# A nanobody against a PepSY domain-containing protein

The target is a PepSY domain-containing protein from unclassified Chloroflexota.

Target sequence: MNRDEAIACLHQYLDDLEAVGYTALTRRVGEDQAFEMRSEIGMVYQLEVSILWDGKPGGAIRIIGSIDDGGLSAFLPLTDSRLVEPC

Starting nanobody, numbered sequentially along the chain: QVQLVESGGGLAQAGGSLRLSCAASGRTSSIDAMAWFRQPPGKEREFVAAGLRSSGITYYADSVKGRFTISRDNAKNTVYLQMNSLKPEDTAVYYCAAGGDPVLLTPEDFDYWGQGTQVTVSS

Predicted structure:
Amino acid sequence: MNRDEAIACLHQYLDDLEAVGYTALTRRVGEDQAFEMRSEIGMVYQLEVSILWDGKPGGAIRIIGSIDDGGLSAFLPLTDSRLVEPC
Amino acid sequence: QVQLVESGGGLAQAGGSLRLSCAASGRTSSIDAMAWFRQPPGKEREFVAAGLRSSGITYYADSVKGRFTISRDNAKNTVYLQMNSLKPEDTAVYYCAAGGDPVLLTPEDFDYWGQGTQVTVSS
């Protein structure tokens, strides 16, 4: 897997999702979603995302994302998260 | 104001192909995200594919990956959905959507919608 591109794709997705904002994200807590993502240069990744309360409901929201290319990296995907605080 | 007009729906045999088009008109310069959703008979509208103009990144639902391809012709303000290896479960009304946040990928997050085009896949 091209780790530098995969990391960049994951970070861009998490940044975009964080920018949606706290109020919109509260309506999505408990959702798990999986997508095929095709990067600008045509690489194909599998992206998984979860949106969770980071503690008690109504508090901070944690967005957890992972990315792999479906090969061996699917057993050890690249993972990162974002923390979104209440306004 | 943005208007979206779908075309290209119809009947296909299982294993066949169709290509949908969605032409956007109006104030399209600020639209980054365009997407396809579908509503199977008796089911809620579900995400199919989306593309971002700014990044060139595309997203696909797991049910269509490897079979469907979204593409965009910015000169014509048109997005396409190439549907290959069609299955009877692909039968649905297909809707074009624009101006949302594609990372959420739900109908509530898109501002503009087309009228829909019927796709029917027979076995």

Every structure and outcome here comes from a model's prediction, and none from an experiment.

## CDR3, CDR2 and the target's helical surface

The first design carries D101V in CDR3, and the result is a predicted gain over the starting nanobody. Asp101 only grazes the target's Val20, whereas valine packs against the target's Asp16. Removing a negative charge near that carboxylate plausibly helps. Other contacts shift too: the binder's Leu104 picks up the target's Glu31, Gln33 and Val49, while the binder's Lys65 loses its hydrogen bond to Gln46. This design becomes the incumbent, the best so far and the base for the next substitution.

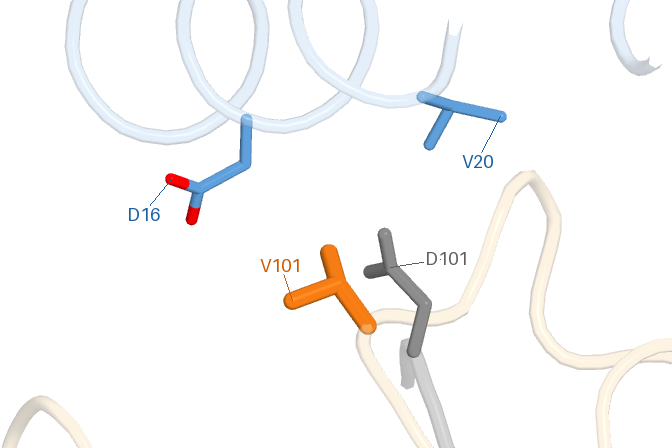
D101V, with the old side chain in gray, the new one in orange and the target's Asp16 and Val20 in blue. These views use one predicted model apiece and draw its polar contacts as dashes; the text follows the consensus of the predictions, so the two can differ.

L52P, in CDR2, is about level with the incumbent by the score. Leucine brushes the target's Asp16, and proline makes no consistent contact. The binder's Arg53 gains a salt bridge to Asp16 while its Leu104 gives up packing, so the changes may cancel. Leu52 stays.

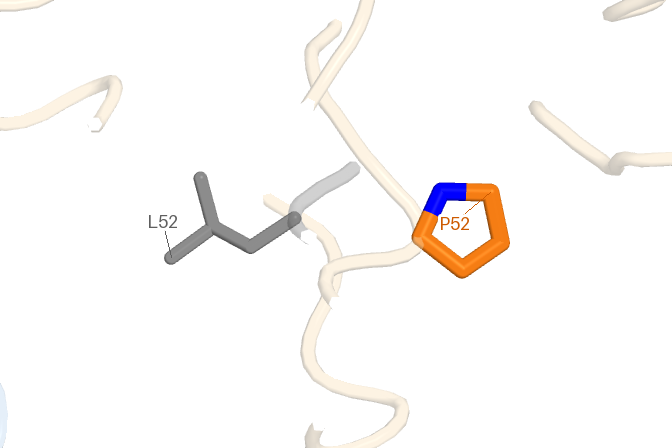
L52P, with the old binder laid onto the new pose and no target residue close enough to draw.

With Y59A, also in CDR2, comes a large predicted loss. Tyr59 packs against the target's Tyr13 and Met37, and with alanine the model finds no reliable binding arrangement. A methyl group presumably cannot fill the space that the ring occupies. Tyrosine is kept.

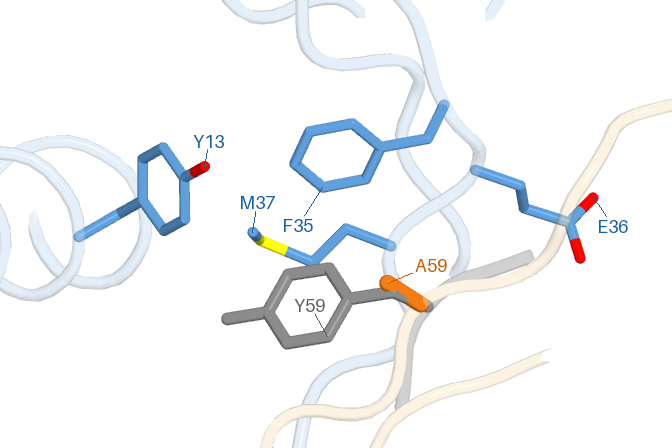
Y59A beside the target's Tyr13, Phe35, Glu36 and Met37.

The CDR3 substitution L104S is predicted to destabilize the complex severely. Leu104 lies against the target's Glu31, Asp32, Gln33, Val49 and Ile51, but the serine design cannot be placed with confidence. Serine is short and polar, a likely poor match for the valine and isoleucine. The incumbent stands.

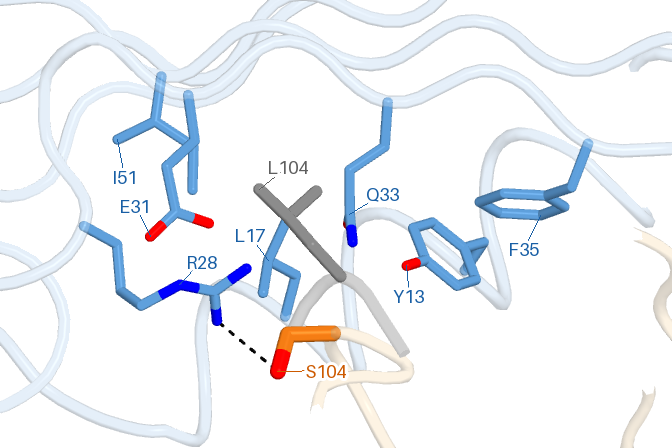
L104S among the target's Tyr13, Leu17, Arg28, Glu31, Gln33, Phe35 and Ile51.

For D109S, further along CDR3, the predicted effect is positive. A salt bridge to the target's Arg28 becomes a hydrogen bond to the same residue. Around it, the binder's Val101 gains packing on Val20, Leu104 gains Arg28, and the Leu105 backbone bonds to Gln33, although the binder's Val103 loses its contacts with Tyr13 and Leu17. The smaller, neutral side chain may let the loop settle differently, which could outweigh the lost charge pair. Ser109 is carried forward.

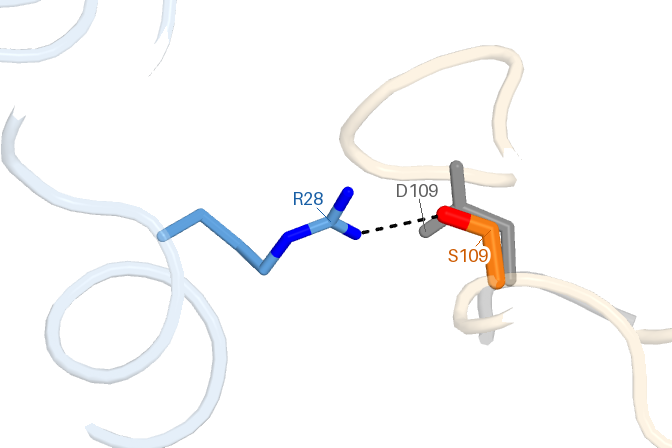
D109S next to the target's Arg28.

V101F is predicted to stabilize the complex. Valine now touches the target's Asp16 and Val20, and phenylalanine keeps both while reaching Tyr13 and Leu17. The binder's Val103 also gains packing on Leu17 and Ala24. The broad ring probably covers more of this largely nonpolar helical surface, and the design becomes the incumbent.

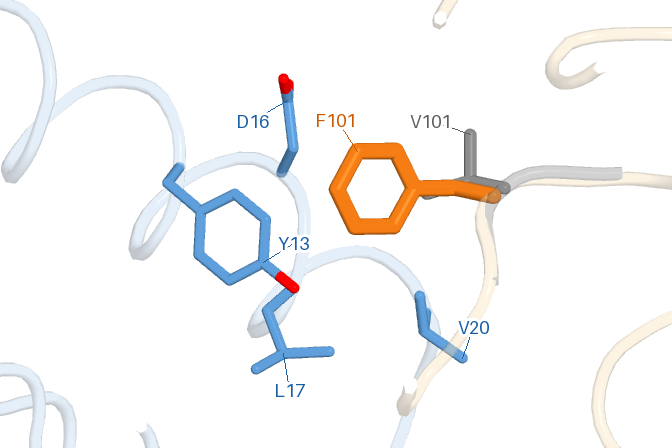
V101F against the target's Tyr13, Asp16, Leu17 and Val20.

## CDR2 near the target's Glu40

The design with G56S is inferior by the score. Gly56 hydrogen-bonds through its backbone to the target's Glu40, and serine both bonds to and packs against that residue. The contacts do not explain the loss, though glycine may permit a loop shape that serine strains. Gly56 remains.

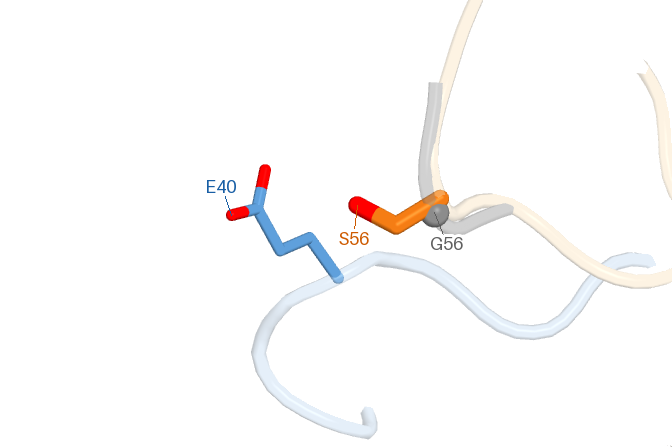
G56S beside the target's Glu40.

Next door, S55N yields a predicted gain. Serine only skims the target's Gln12 and Glu40, and asparagine only skims Glu40. The notable change is nearby, where the binder's Arg53 forms a salt bridge with the target's Asp16. The benefit may therefore be indirect, through the shape of CDR2. Asn55 joins the incumbent.

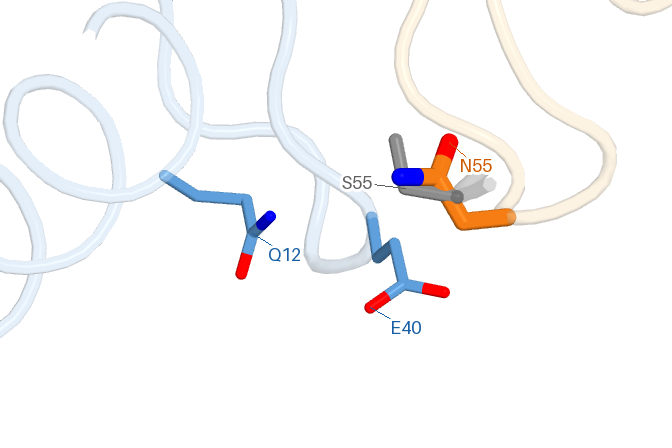
S55N near the target's Gln12 and Glu40.

## CDR3 around the target's Arg28

L104N has a strongly negative predicted effect. In the incumbent, leucine packs on the target's Arg28, Glu31 and Ile51. Asparagine keeps Arg28 and hydrogen-bonds to Glu31 but loses Ile51, and the binder's Thr106 and Ser109 both lose their bonds to Arg28. Since asparagine is close to leucine in size, this result and L104S together suggest a need for nonpolar character. Leu104 is retained.

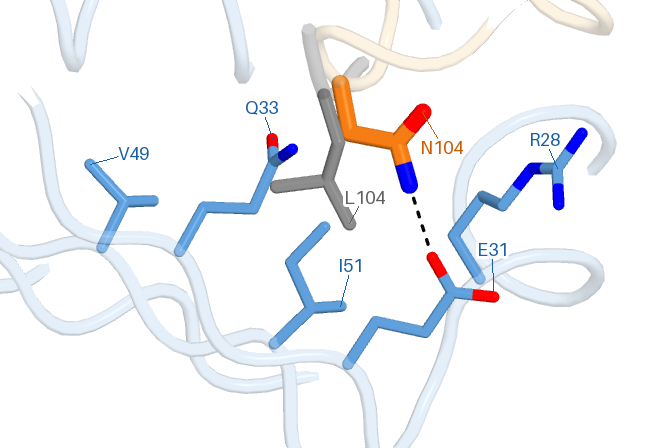
L104N with the target's Arg28, Glu31, Gln33, Val49 and Ile51.

By the score, S109R is far inferior to the incumbent. Serine hydrogen-bonds to the target's Arg28, while the arginine design has no dependable pose. A long, positive side chain beside another arginine could cause both crowding and repulsion. Serine stays.

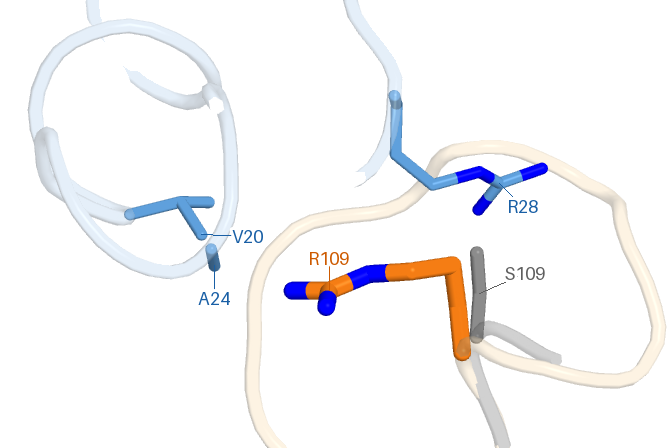
S109R laid onto the earlier design's pose, with the target's Val20, Ala24 and Arg28.

V103N brings a large predicted loss. Val103 nestles among the target's Leu17, Val20, Ala24, Leu25 and Arg28, and with asparagine the model cannot settle on a complex. An amide in this mostly hydrocarbon pocket would probably shed water without finding replacement hydrogen bonds. The substitution is dropped.

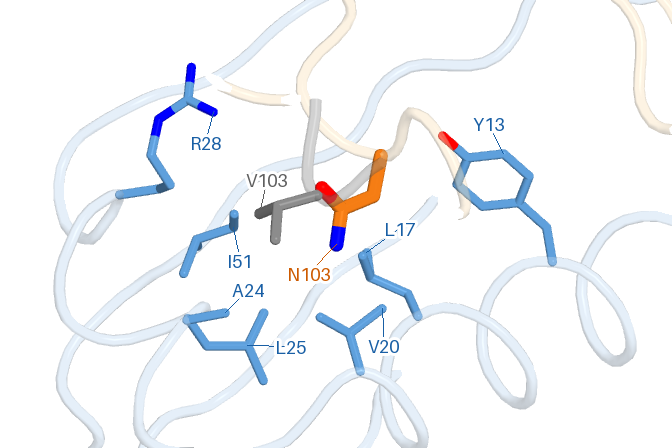
V103N laid onto the earlier design's pose, with the target's Tyr13, Leu17, Val20, Ala24, Leu25, Arg28 and Ile51.

## The helix around the target's Asp16

R53K, in CDR2, has an essentially neutral predicted effect. Lysine preserves arginine's salt bridge to the target's Asp16 and also packs against it. Either positive side chain seems to serve, and the incumbent keeps Arg53.

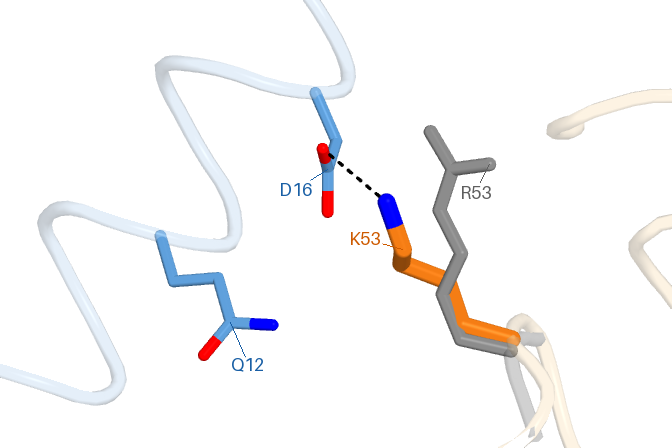
R53K near the target's Gln12 and Asp16.

F101V is predicted to destabilize the complex. Valine holds on to the target's Asp16 and Val20 but gives up the ring's reach to Tyr13 and Leu17. The binder's Arg53 also loses its salt bridge, and its Val103 loses Leu17. The preference for phenylalanine thus holds with Asn55 present, and Phe101 stays.

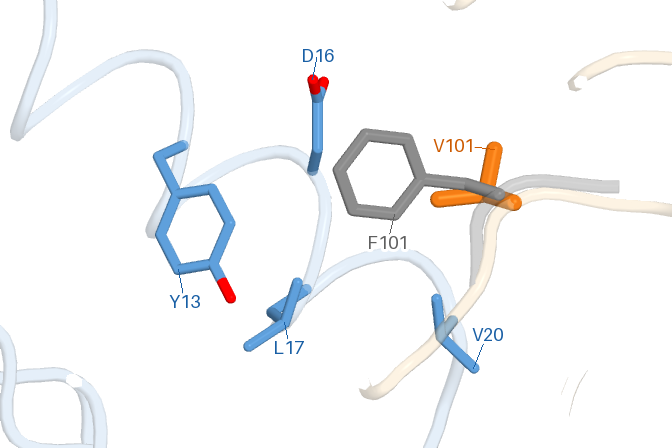
F101V against the target's Tyr13, Asp16, Leu17 and Val20.

## The target's strands and the neighboring helix

For Y59E, the predicted effect is sharply negative. Tyr59 now rests on the target's Tyr13, Phe35 and Met37, and the glutamate design has no trustworthy placement. A carboxylate is presumably a poor partner for aromatic rings and a methionine, so tyrosine remains.

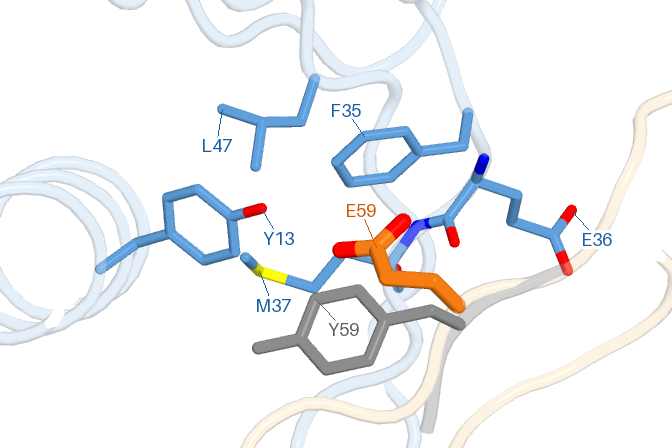
Y59E laid onto the earlier design's pose, with the target's Tyr13, Phe35, Glu36, Met37 and Leu47.

The CDR2 substitution I57W produces a large predicted loss. Isoleucine packs on the target's Met37 and Ser39, and tryptophan adds Glu5, Cys9, Arg38 and Tyr45. Meanwhile, the binder's Arg53 loses its salt bridge to the target's Asp16, which instead accepts a hydrogen bond from the binder's Ser54. The bulky ring may displace the loop, so wider contact need not mean a better fit. Ile57 is kept.

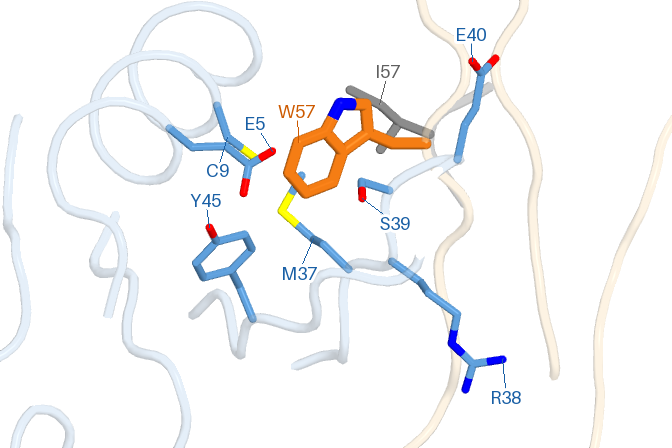
I57W among the target's Glu5, Cys9, Met37, Arg38, Ser39, Glu40 and Tyr45.

S109F is predicted to destabilize the complex greatly. Phenylalanine trades serine's hydrogen bond to the target's Arg28 for packing on Val20 and Ala24. The binder's Phe101 loses Tyr13 and Leu17, and the Arg53 salt bridge disappears, despite new contacts from the binder's Asn55 and Lys65. As with arginine at 109, bulk may disturb the fit of CDR3. The incumbent is unchanged.

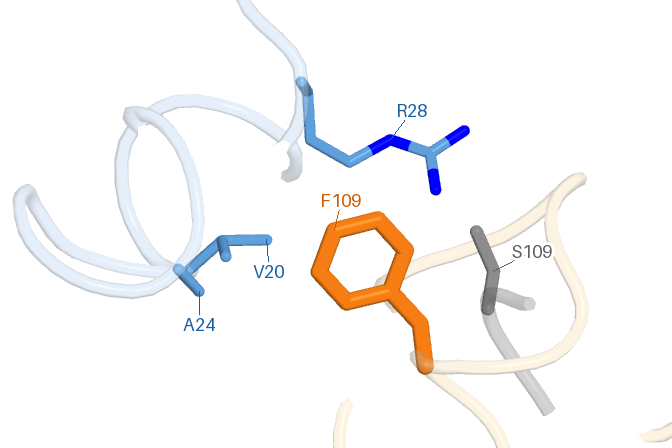
S109F beside the target's Val20, Ala24 and Arg28.

The design with L105R, in CDR3, is far inferior by the score. Leu105 packs on the target's Phe35 and bonds through its backbone to Gln33. With arginine, no convincing complex emerges, perhaps because a long, charged side chain fits poorly where leucine covers the ring. Leucine stays.

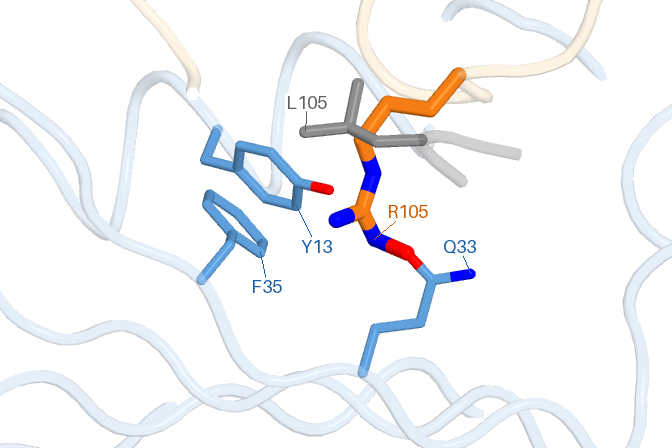
L105R near the target's Tyr13, Gln33 and Phe35.

L105N gives a large predicted loss as well. Asparagine still touches the target's Phe35, and it packs on and hydrogen-bonds to Gln33. However, the binder's Phe101 loses Tyr13 and Asp16, its Arg53 loses the salt bridge, and its framework residues Phe68 and Thr69 form new bonds to the target's Arg38. This suggests that the nanobody shifts without a nonpolar anchor at 105. The substitution is not kept.

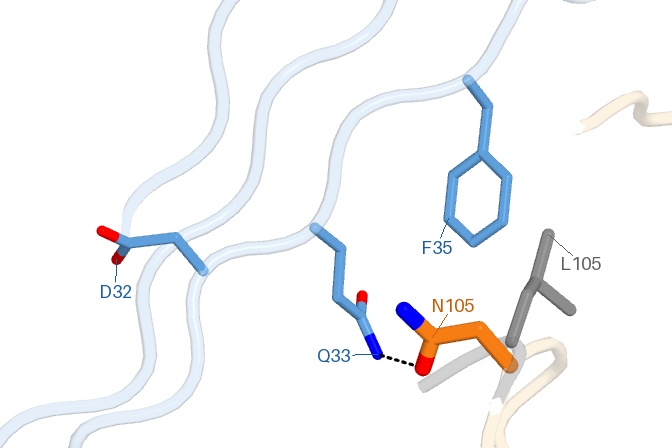
L105N with the target's Asp32, Gln33 and Phe35.

Y59R has a strongly negative predicted effect. In place of tyrosine's packing on the target's Tyr13, Phe35 and Met37, the model offers only an uncertain pose. Alanine, glutamate and arginine all fare badly here, which points to a need for a large, uncharged side chain. Tyr59 is retained.

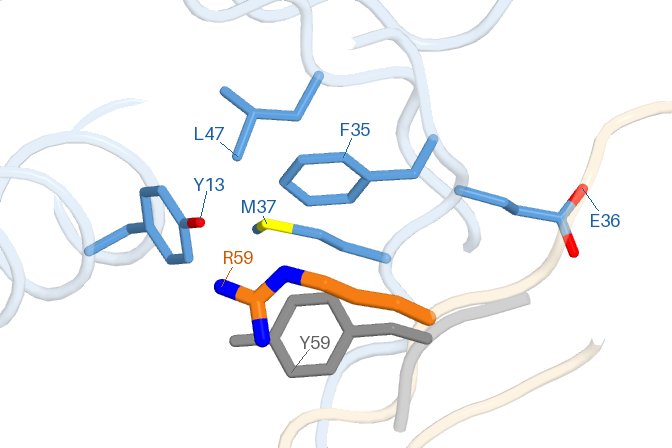
Y59R laid onto the earlier design's pose, with the target's Tyr13, Phe35, Glu36, Met37 and Leu47.

## What the target wants from a binder

The best design overall combines S55N, D101F (reached through valine) and D109S. It is far superior to the starting nanobody by the score, and its interface is predicted with confidence.

Final sequence: QVQLVESGGGLAQAGGSLRLSCAASGRTSSIDAMAWFRQPPGKEREFVAAGLRSNGITYYADSVKGRFTISRDNAKNTVYLQMNSLKPEDTAVYYCAAGGFPVLLTPESFDYWGQGTQVTVSS

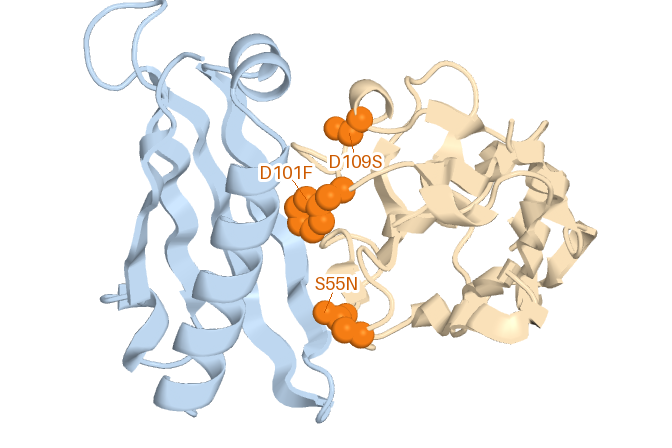
The final complex, with the target in pale blue, the binder in pale orange and the side chains that differ from the start as orange spheres.

The predictions favor a largely nonpolar core. On the target's helical surface, they prefer the binder's Phe101 spread from Tyr13 to Val20, with Val103 tucked among Leu17, Val20, Ala24 and Leu25. Toward the strands, they favor the binder's Leu104 against Ile51, Leu105 against Phe35, and the ring of Tyr59 across Tyr13, Phe35 and Met37.

Polar contacts surround that core. The target's Arg28 bonds to the binder's Thr106 and to position 109, where small, neutral serine does best of the residues tried. The target's Asp16 pairs equally well with arginine or lysine at binder position 53, and the CDR2 loop does better with Asn55 and Gly56 than with serine at either site. The binder's Thr58 and Tyr60 make backbone hydrogen bonds to the target's Arg38 and Glu36, although neither position is varied.

The predictions disfavor small or charged replacements for Tyr59, polar side chains at 103, 104 and 105, and added bulk at 57 or 109, even when the new residue makes extra contacts of its own.